User: The site on DNA polymerase III subunit chi mixes charged side chains, aromatic rings and loop backbone. How can a nanobody cover such a surface while compensating the polar groups for the water they lose?

Target sequence: MPQVEFYSIESQSDSSSDSSSDSKSDSSSGSKPEAKPSKLPIAHIVEVITRGYRKGQKIFINAESKYQAEMLDEKLWTQDAKSFLPHQLVGEDENTKPPIEIGFGQNPSIRADILINLADEVPAFYQPMKWIFEYAYGDEEKKEKARAKFRFYRQQNCLINHRKISG

Starting nanobody sequence: EVQLVESGGGVVQPGGSLRLSCAASGFTFSDYFMSWVRQAPGKGPEWVSSIGPIFGTTLYADSVKGRFTISRDNSKNTLYLQMNSLRPEDTALYYCARDVRIGGFLHIDYSSQGTLVTVSS

Predicted structure:
């Protein structure tokens, strides 16, 4: 069974838990700062990819959309002039199988060790993975889908390490 | 057919500026990474800068970082290189190049003929 690393991404603007008593009258003159949805932690994802690659591990990224897959593909090409992370979008070259693949719903063409799942659902090909990285970020709808994924892994008796990080 | 036509080269004094342009035709410009490469007299080619097709992500050689700016206008199929604070060692033939992915890495498959930039007192 894969080991699941589950990250909850907190918005930085309202991470304070100060619940001091506030019996003030309702006033509409105050500013209305709303917490922005946390963002996909690109830097953390790149770090996971880089560490896995350096350890000789094969990595599949399951993006939520073609747009996200293309964004990550471009980011990986431009990370560092002195470092290359050999990668491709899945299906791009069937004769070459670099150790890092990015899909958006397709099955991997490589036998990956690490799944980075950015899609709303757990992909059917998750079971042979050694490690799965999951992220709970964004608005409430996306966070609810992340909670559903957490419950799924729990029902499958996966080992889950749940962590909170700032977005 | 793929064509890359550059312009904007010339003679400039140290500390000066030049802007190079590269007009592309014969392919879908917005699908490709594009690069600038230079070749100084008697030396091999030196990669200068690259820019991504969709998000415009840029990367620079250390020798030009902070002085040169790569940009693109996909609506005009044109690649640019703004060169500031030019030094005599920037003297080279500058050419633009189209990059394609082969085997998990980027590879130049077409380049322009080049425009000469001379930085001289």
């Amino acid at each position: 069974m894969p080991q699941v690393e589950f990250y909850s991404i907190e918005s930085q603007s309202d991470s304070s838990s100060d619940s001091s008593s506030d019996s003030k009258s309702d006033s509409s003159s105050g500013s209305k700062p709303e917490a922005k949805p946390s963002k996909l932690p690109i830097a953390h994802i790149v770090e996971v990819i880089t560490r896995g690659y350096r350890k000789g591990q094969k990595i599949f990224i399951n993006a939520e959309s073609k747009y996200q897959a293309e964004m990550l593909d471009e980011k990986l090409w431009t990370q560092d002039a002195k470092s290359f992370l050999p990668h491709q979008l899945v299906g791009e070259d069937e004769n070459t199988k670099p150790p890092i693949e990015i899909g958006f719903g397709q099955n991997p063409s490589i036998r990956a060790d690490i799944l980075i799942n950015l899609a709303d659902e757990v992909p059917a090909f998750y079971q042979p993975m050694k490690w799965i990285f999951e992220y709970a970020y964004g608005d409430e709808e996306k966070k609810e889908k992340a909670r559903a994924k957490f419950r799924f892994y729990r029902q499958q008796n996966c080992l889950i390490n749940h962590r909170k990080i700032s977005g | 057919e793929v064509q890359l036509v550059e312009s904007g080269g010339g003679v400039v004094q140290p500390g000066g500026s030049l802007r190079l342009s590269c007009a592309a035709s014969g392919f879908t410009f917005s699908d490709y990474f594009m690069s600038w490469v230079r070749q100084a007299p008697g030396k091999g080619p030196e990669w200068v800068s690259s820019i991504g097709p969709i998000f415009g992500t840029t990367l620079y050689a250390d020798s030009v970082k902070g002085r040169f700016t790569i940009s693109r206008d996909n609506s005009k199929n044109t690649l640019y290189l703004q060169m500031n604070s030019l030094r005599p060692e920037d003297t080279a033939l500058y050419y633009c190049a189209r990059d394609v992915r082969i085997g998990g890495f980027l590879h130049i498959d077409y380049s322009s003929q080049g425009t000469l930039v001379t930085v001289s007192s």

Expert: We can compare changes one by one against the reference, meaning the best design so far. All structures and binding effects here come from computation rather than measurement. Numbering runs sequentially along each chain and follows no antibody scheme.

User: What does F55N do in CDR2, the nanobody's second binding loop?

Expert: The starting nanobody has no reliable placement on the target, so the partners of its Phe55 are unknown. With asparagine, it is predicted to bind more weakly. The placement remains uncertain, though losing a broad nonpolar ring may be the cost.

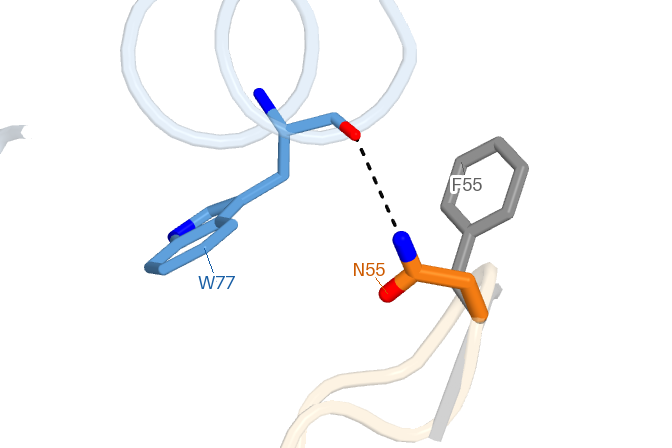
F55N is shown near target Trp77, with the old binder laid onto the new pose, the old side chain gray, the new one orange and the target blue. Throughout, dashed lines are the polar contacts of just the one model drawn; the text counts only contacts that most of the models share.

User: And R101W, in the third binding loop, CDR3?

Expert: Binder Arg101 has no dependable contacts to compare. The tryptophan design is predicted to bind more weakly than the reference. A flexible cation becomes a rigid aromatic group, but the model is too uncertain to show which property matters.

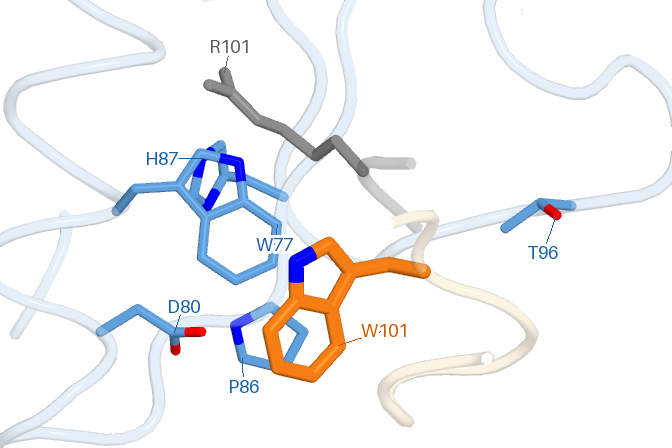
R101W is overlaid near target Trp77, Asp80, Pro86, His87 and Thr96.

User: What about F105Q in the same loop?

Expert: What binder Phe105 touches is unclear at this stage. Predicted binding is about the same, and the reference stays. Glutamine cannot be placed reliably either, but the result suggests that the ring is dispensable in this background.

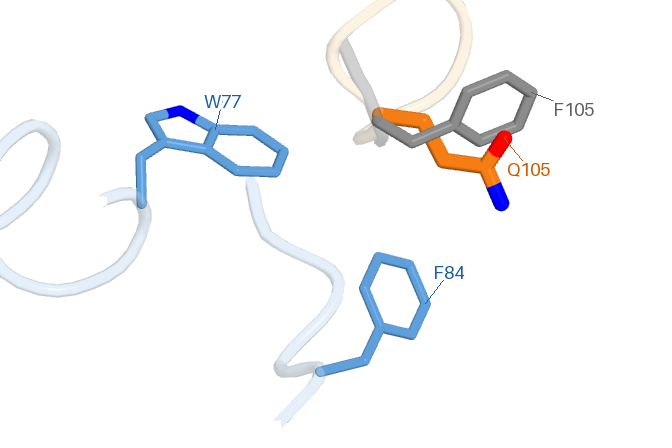
F105Q appears beside target Trp77 and Phe84.

User: How does R101N fare?

Expert: This shortens and neutralizes binder Arg101, whose partners are unresolved. The design is predicted to bind more weakly. Its position is also unsettled, so one can only infer that a small polar amide is no substitute for arginine.

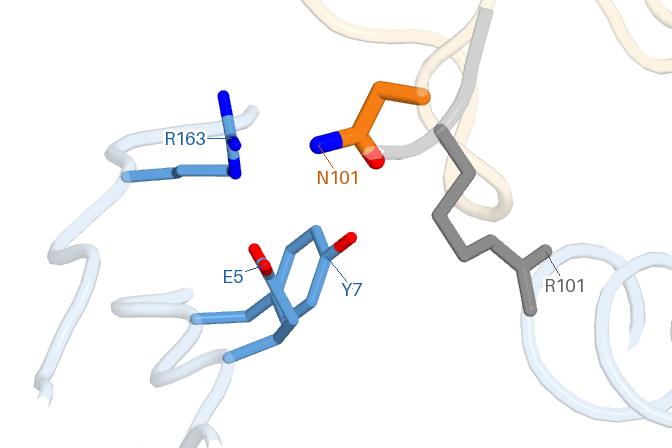
An overlay shows N101 of the R101N design with target Glu5, Tyr7 and Arg163.

User: What happens with F55H?

Expert: Histidine puts a smaller, more polar ring in place of binder Phe55, which has no assigned partners. Weaker binding is predicted. No trustworthy contacts emerge, but together with F55N this hints that the position favors a hydrophobic side chain.

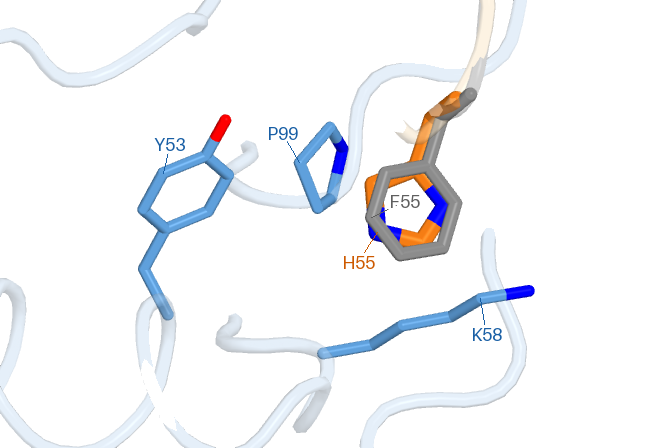
F55H is superimposed near target Tyr53, Lys58 and Pro99.

User: And R101G?

Expert: The whole side chain of binder Arg101 goes, along with whatever it may touch. This nanobody is predicted to bind more weakly. Its docking is uncertain, and either lost charge or a floppier loop could contribute.

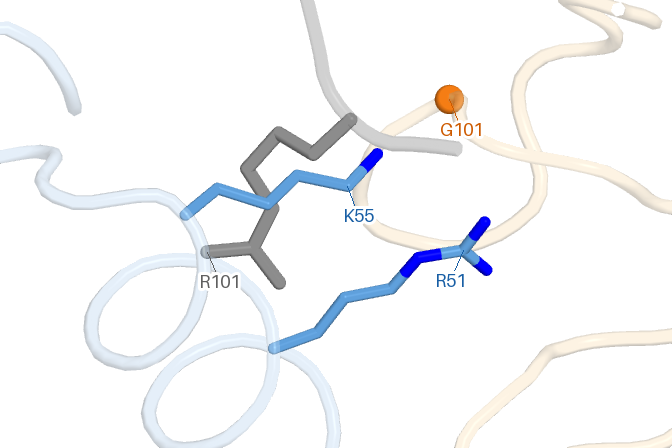
The R101G overlay includes target Arg51 and Lys55.

User: What does F33G do in the first binding loop, CDR1?

Expert: Binder Phe33 cannot be tied to particular target residues in the reference. Without its ring, the design is expected to bind more weakly. Lost packing is plausible, although there is no dependable arrangement to confirm it.

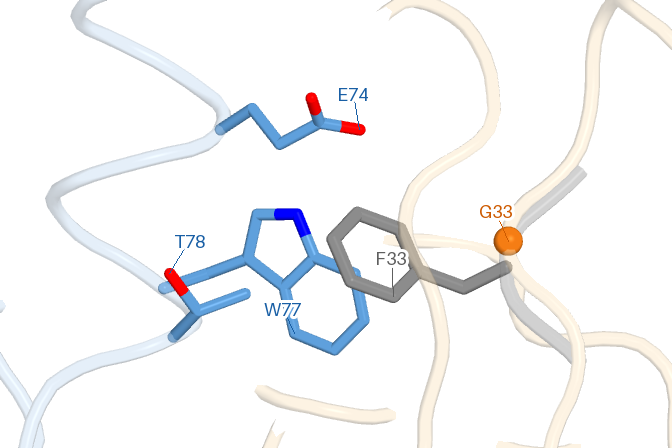
F33G is drawn with target Glu74, Trp77 and Thr78.

User: How about R101Y?

Expert: Tyrosine offers a ring and a hydroxyl in place of binder Arg101, whose surroundings remain undefined. The prediction is for weaker binding. The new contacts are unclear too, but as with tryptophan, aromatic surface seems unable to replace what arginine supplies.

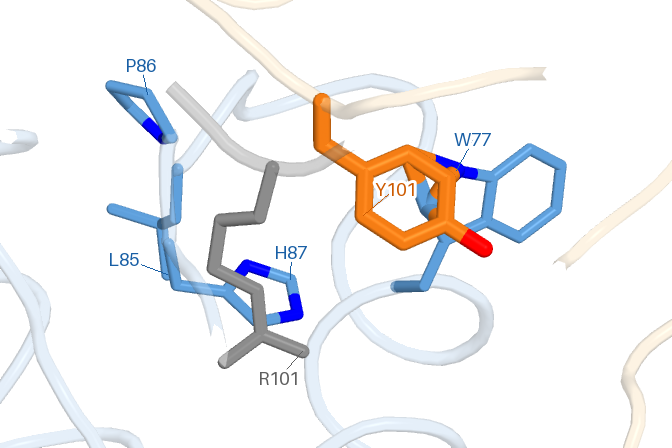
R101Y is overlaid beside target Trp77, Leu85, Pro86 and His87.

User: What follows from P53Y, in CDR2?

Expert: Binder Pro53 restrains the backbone, though its target contacts are undetermined here. With tyrosine there, the design is predicted to bind more weakly. The complex stays ambiguous, leaving added bulk and altered loop shape as possible causes.

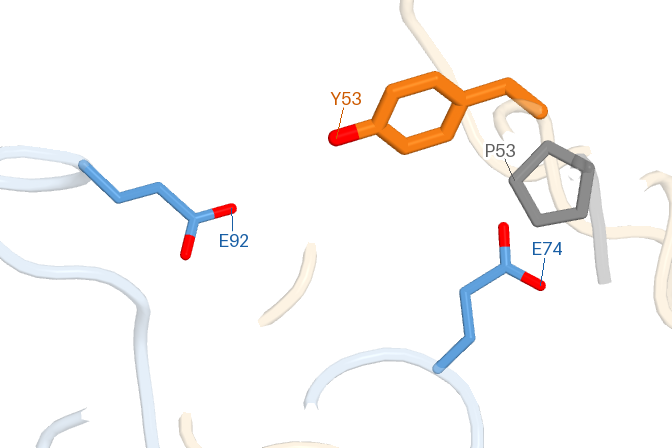
P53Y appears with target Glu74 and Glu92.

User: And G104T, in CDR3?

Expert: This adds a branched side chain at binder Gly104, which has no established partner. The result is predicted to bind more weakly. No reliable contacts explain it, but threonine may resist a backbone bend that glycine adopts easily.

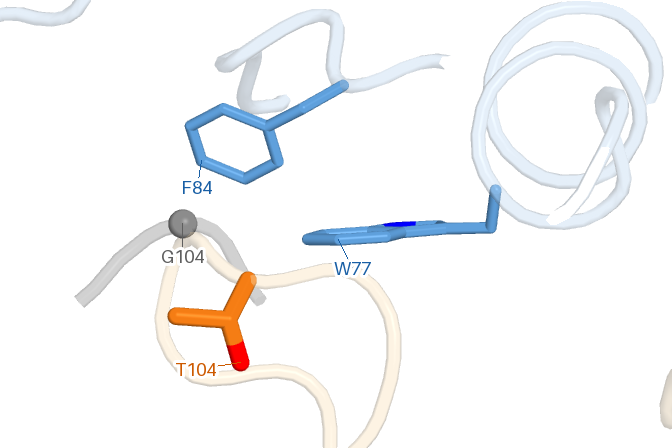
G104T is superimposed near target Trp77 and Phe84.

User: What does R101L give?

Expert: Leucine puts plain hydrocarbon in place of binder Arg101, still without known contacts. It too is predicted to bind more weakly, with no settled placement, so the starting nanobody remains the reference. Every replacement at this position removes a long, positively charged side chain, which may be their shared problem.

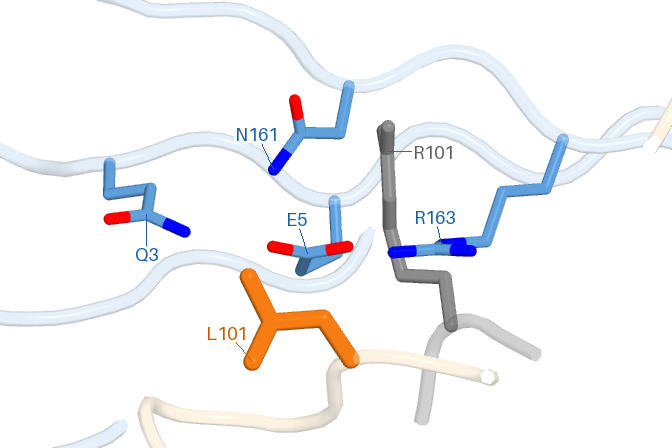
The R101L overlay shows target Gln3, Glu5, Asn161 and Arg163.

User: What about I54K, in CDR2?

Expert: The neighbors of binder Ile54 on the target are uncertain. The lysine design is predicted to bind more tightly and becomes the reference.

The complex now has a credible arrangement. Binder Lys54 forms a salt bridge with target Glu70, and its backbone hydrogen-bonds to target Glu74. These glutamates lie about one helical turn apart, presenting an acidic face that probably suits a flexible cation better than a branched hydrocarbon.

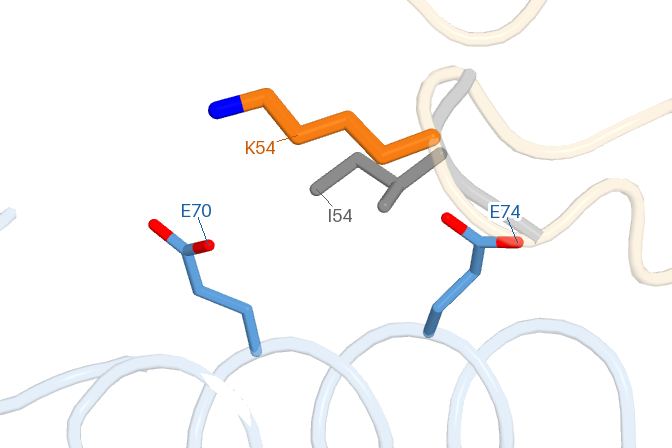
I54K is shown with target Glu70 and Glu74.

User: With Lys54 carried forward, what does G56H do?

Expert: Binder Gly56, also in CDR2, hydrogen-bonds through its backbone to target Glu74. Predicted binding is essentially unchanged, so the reference keeps glycine. His56 makes the same backbone bond, and its ring apparently adds nothing useful to the interface.

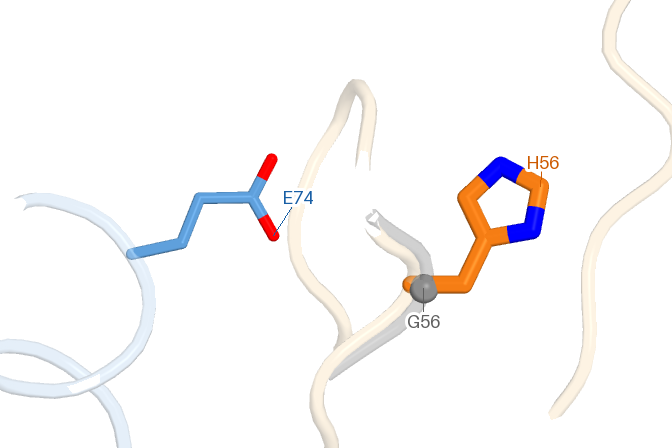
G56H is drawn beside target Glu74.

User: And L106F, in CDR3?

Expert: Binder Leu106 rests against target Trp77. With phenylalanine, the nanobody is predicted to bind more tightly, making this the new reference. Phe106 keeps the Trp77 contact and also reaches target Phe84. The larger ring likely helps by spanning aromatic surface from both the target's helix and the loop that follows it.

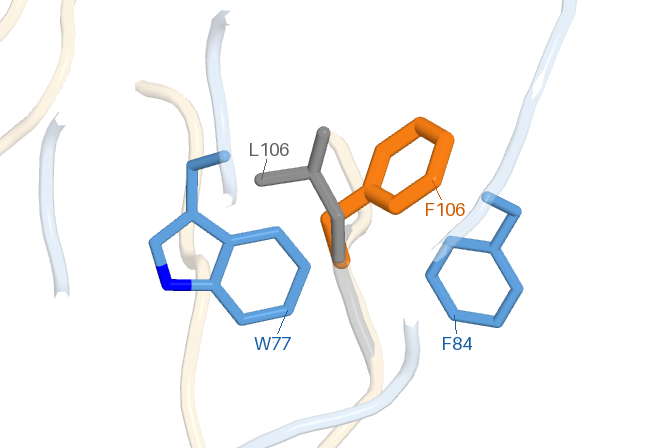
L106F appears with target Trp77 and Phe84.

User: What happens with F106R at that same position?

Expert: Binder Phe106 lies against target Trp77 and Phe84. The arginine design is predicted to bind far more tightly and takes over as the reference, still carrying Lys54.

Arg106 retains contact with both rings and adds hydrogen bonds to the backbone of target Trp77 and Ala81. Arginine can lay its chain and flat charged tip against aromatics while donating bonds to carbonyl oxygens, which probably suits this junction of helix and loop.

The interface also shifts elsewhere. Binder Arg101 gains a salt bridge with target Asp73 and hydrogen bonds to the side chain and backbone of target His87. Meanwhile, target Thr78 loses its packing with binder Phe33 and its hydrogen bond with binder Thr57, and the backbone of binder Gly56 lets go of target Glu74. The large gain may reflect this whole rearrangement as well as the local bonds.

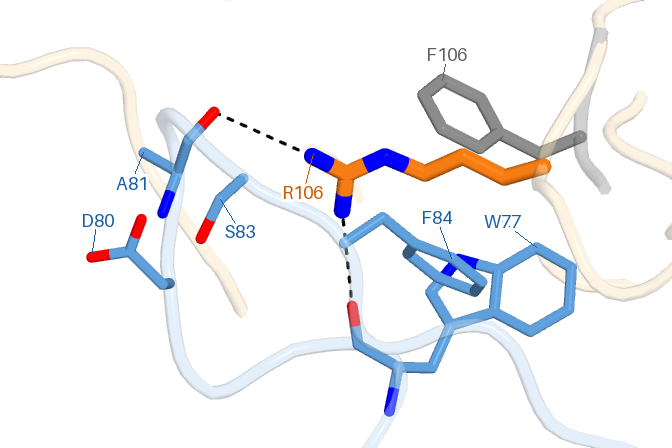
F106R is shown among target Trp77, Asp80, Ala81, Ser83 and Phe84.

User: What does F33G do in this reference?

Expert: Here binder Phe33 sits against target Glu74 and Trp77. The design is predicted to bind far more weakly, so phenylalanine stays. Gly33 only grazes Trp77, and binder Trp47 loses contact with target Ala81, although the backbone bond from binder Gly56 to target Glu74 returns. Removing the ring probably leaves a gap over the helix that this bond cannot make up for.

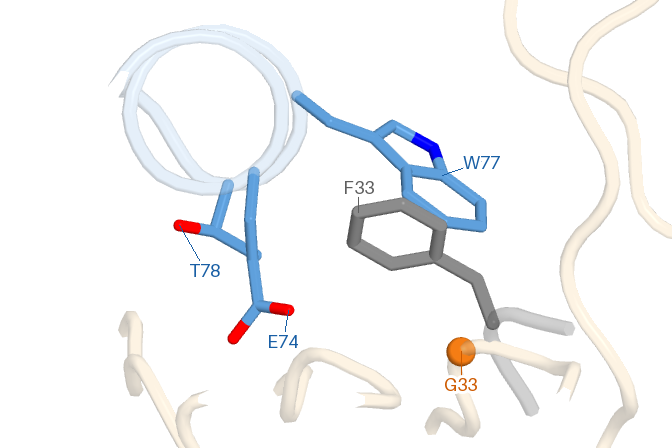
F33G appears alongside target Glu74, Trp77 and Thr78.

User: How about L59D, just past CDR2?

Expert: Binder Leu59 covers target Thr78, Asp80 and Ala81. Much weaker binding is predicted, and the reference holds. Of those partners, Asp59 keeps only Thr78, which binder Phe33 also touches again. The likely costs are lost nonpolar coverage and a negative charge brought near target Asp80.

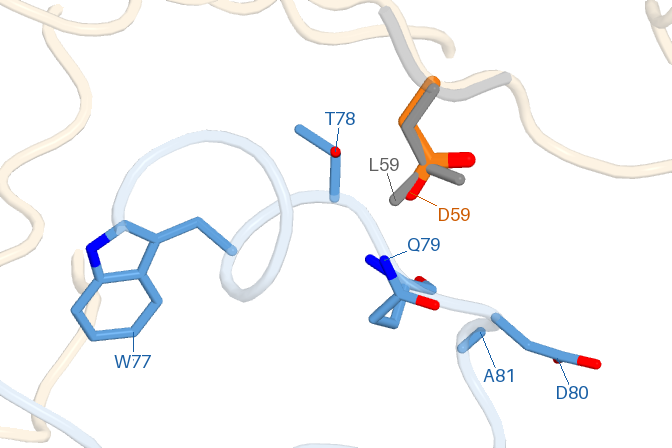
L59D is drawn with target Trp77, Thr78, Gln79, Asp80 and Ala81.

User: And P53I, in CDR2?

Expert: The ring of binder Pro53 leans on target Glu74. With isoleucine, the nanobody is predicted to bind far more weakly, and the change is dropped. Ile53 trades that packing for a backbone hydrogen bond to Glu74, which alone hardly explains so large a loss. Since tyrosine is also unfavorable here, proline may be holding the loop in a shape that fits the helix.

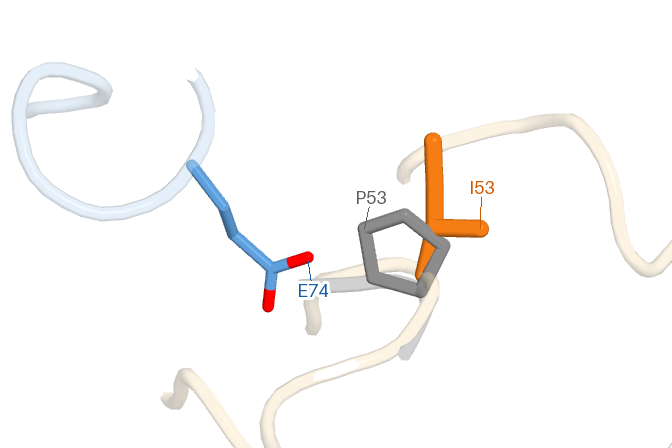
P53I is shown next to target Glu74.

User: Which design comes out best overall?

Expert: It is the one carrying I54K and L106R, the latter reached by way of phenylalanine. It is predicted to bind far more tightly than the start, with a confidently modelled interface.

Its sequence is: EVQLVESGGGVVQPGGSLRLSCAASGFTFSDYFMSWVRQAPGKGPEWVSSIGPKFGTTLYADSVKGRFTISRDNSKNTLYLQMNSLRPEDTALYYCARDVRIGGFRHIDYSSQGTLVTVSS

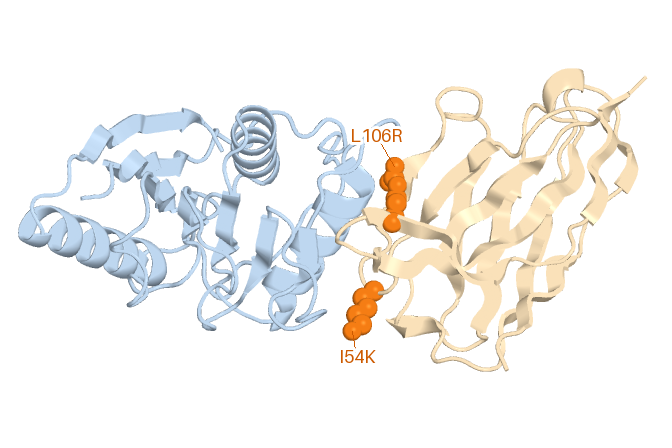
The whole final complex shows the target in pale blue and the binder in pale orange, with the side chains changed by I54K and L106R as orange spheres.

User: What does this target want from a binder?

Expert: The predictions favor long, positively charged side chains at specific places. Binder Lys54 pairs with target Glu70. Binder Arg101 forms salt bridges with target Asp73 and Glu92, hydrogen-bonds to His87 and lies against Trp77, His87 and Gln88. At binder position 106, phenylalanine improves on leucine, but arginine does far better, combining contact with target Trp77 and Phe84 with hydrogen bonds to the target backbone.

Around those charges, they favor nonpolar coverage. Binder Phe33 covers target Glu74 and Trp77, binder Phe55 spreads over target Tyr67, Glu70, Met71 and Glu74, and binder Leu59 meets target Thr78, Asp80 and Ala81. Loop shape appears to matter too, favoring binder Pro53 and Gly104, with the glycine bonding backbone to backbone with target His87.

Binder Trp47 on target Ala81, binder Thr57 on target Glu74 and Thr78, and binder Asp62 paired with target Lys82 also line the modelled interface, though no change tests them. Histidine at binder position 56 and glutamine at 105 are tolerated in the backgrounds where they appear.

The predictions argue against replacing binder Arg101 with a neutral residue, stripping the ring from position 33, making 55 polar, putting an acid at 59, or adding bulk at 53 or 104.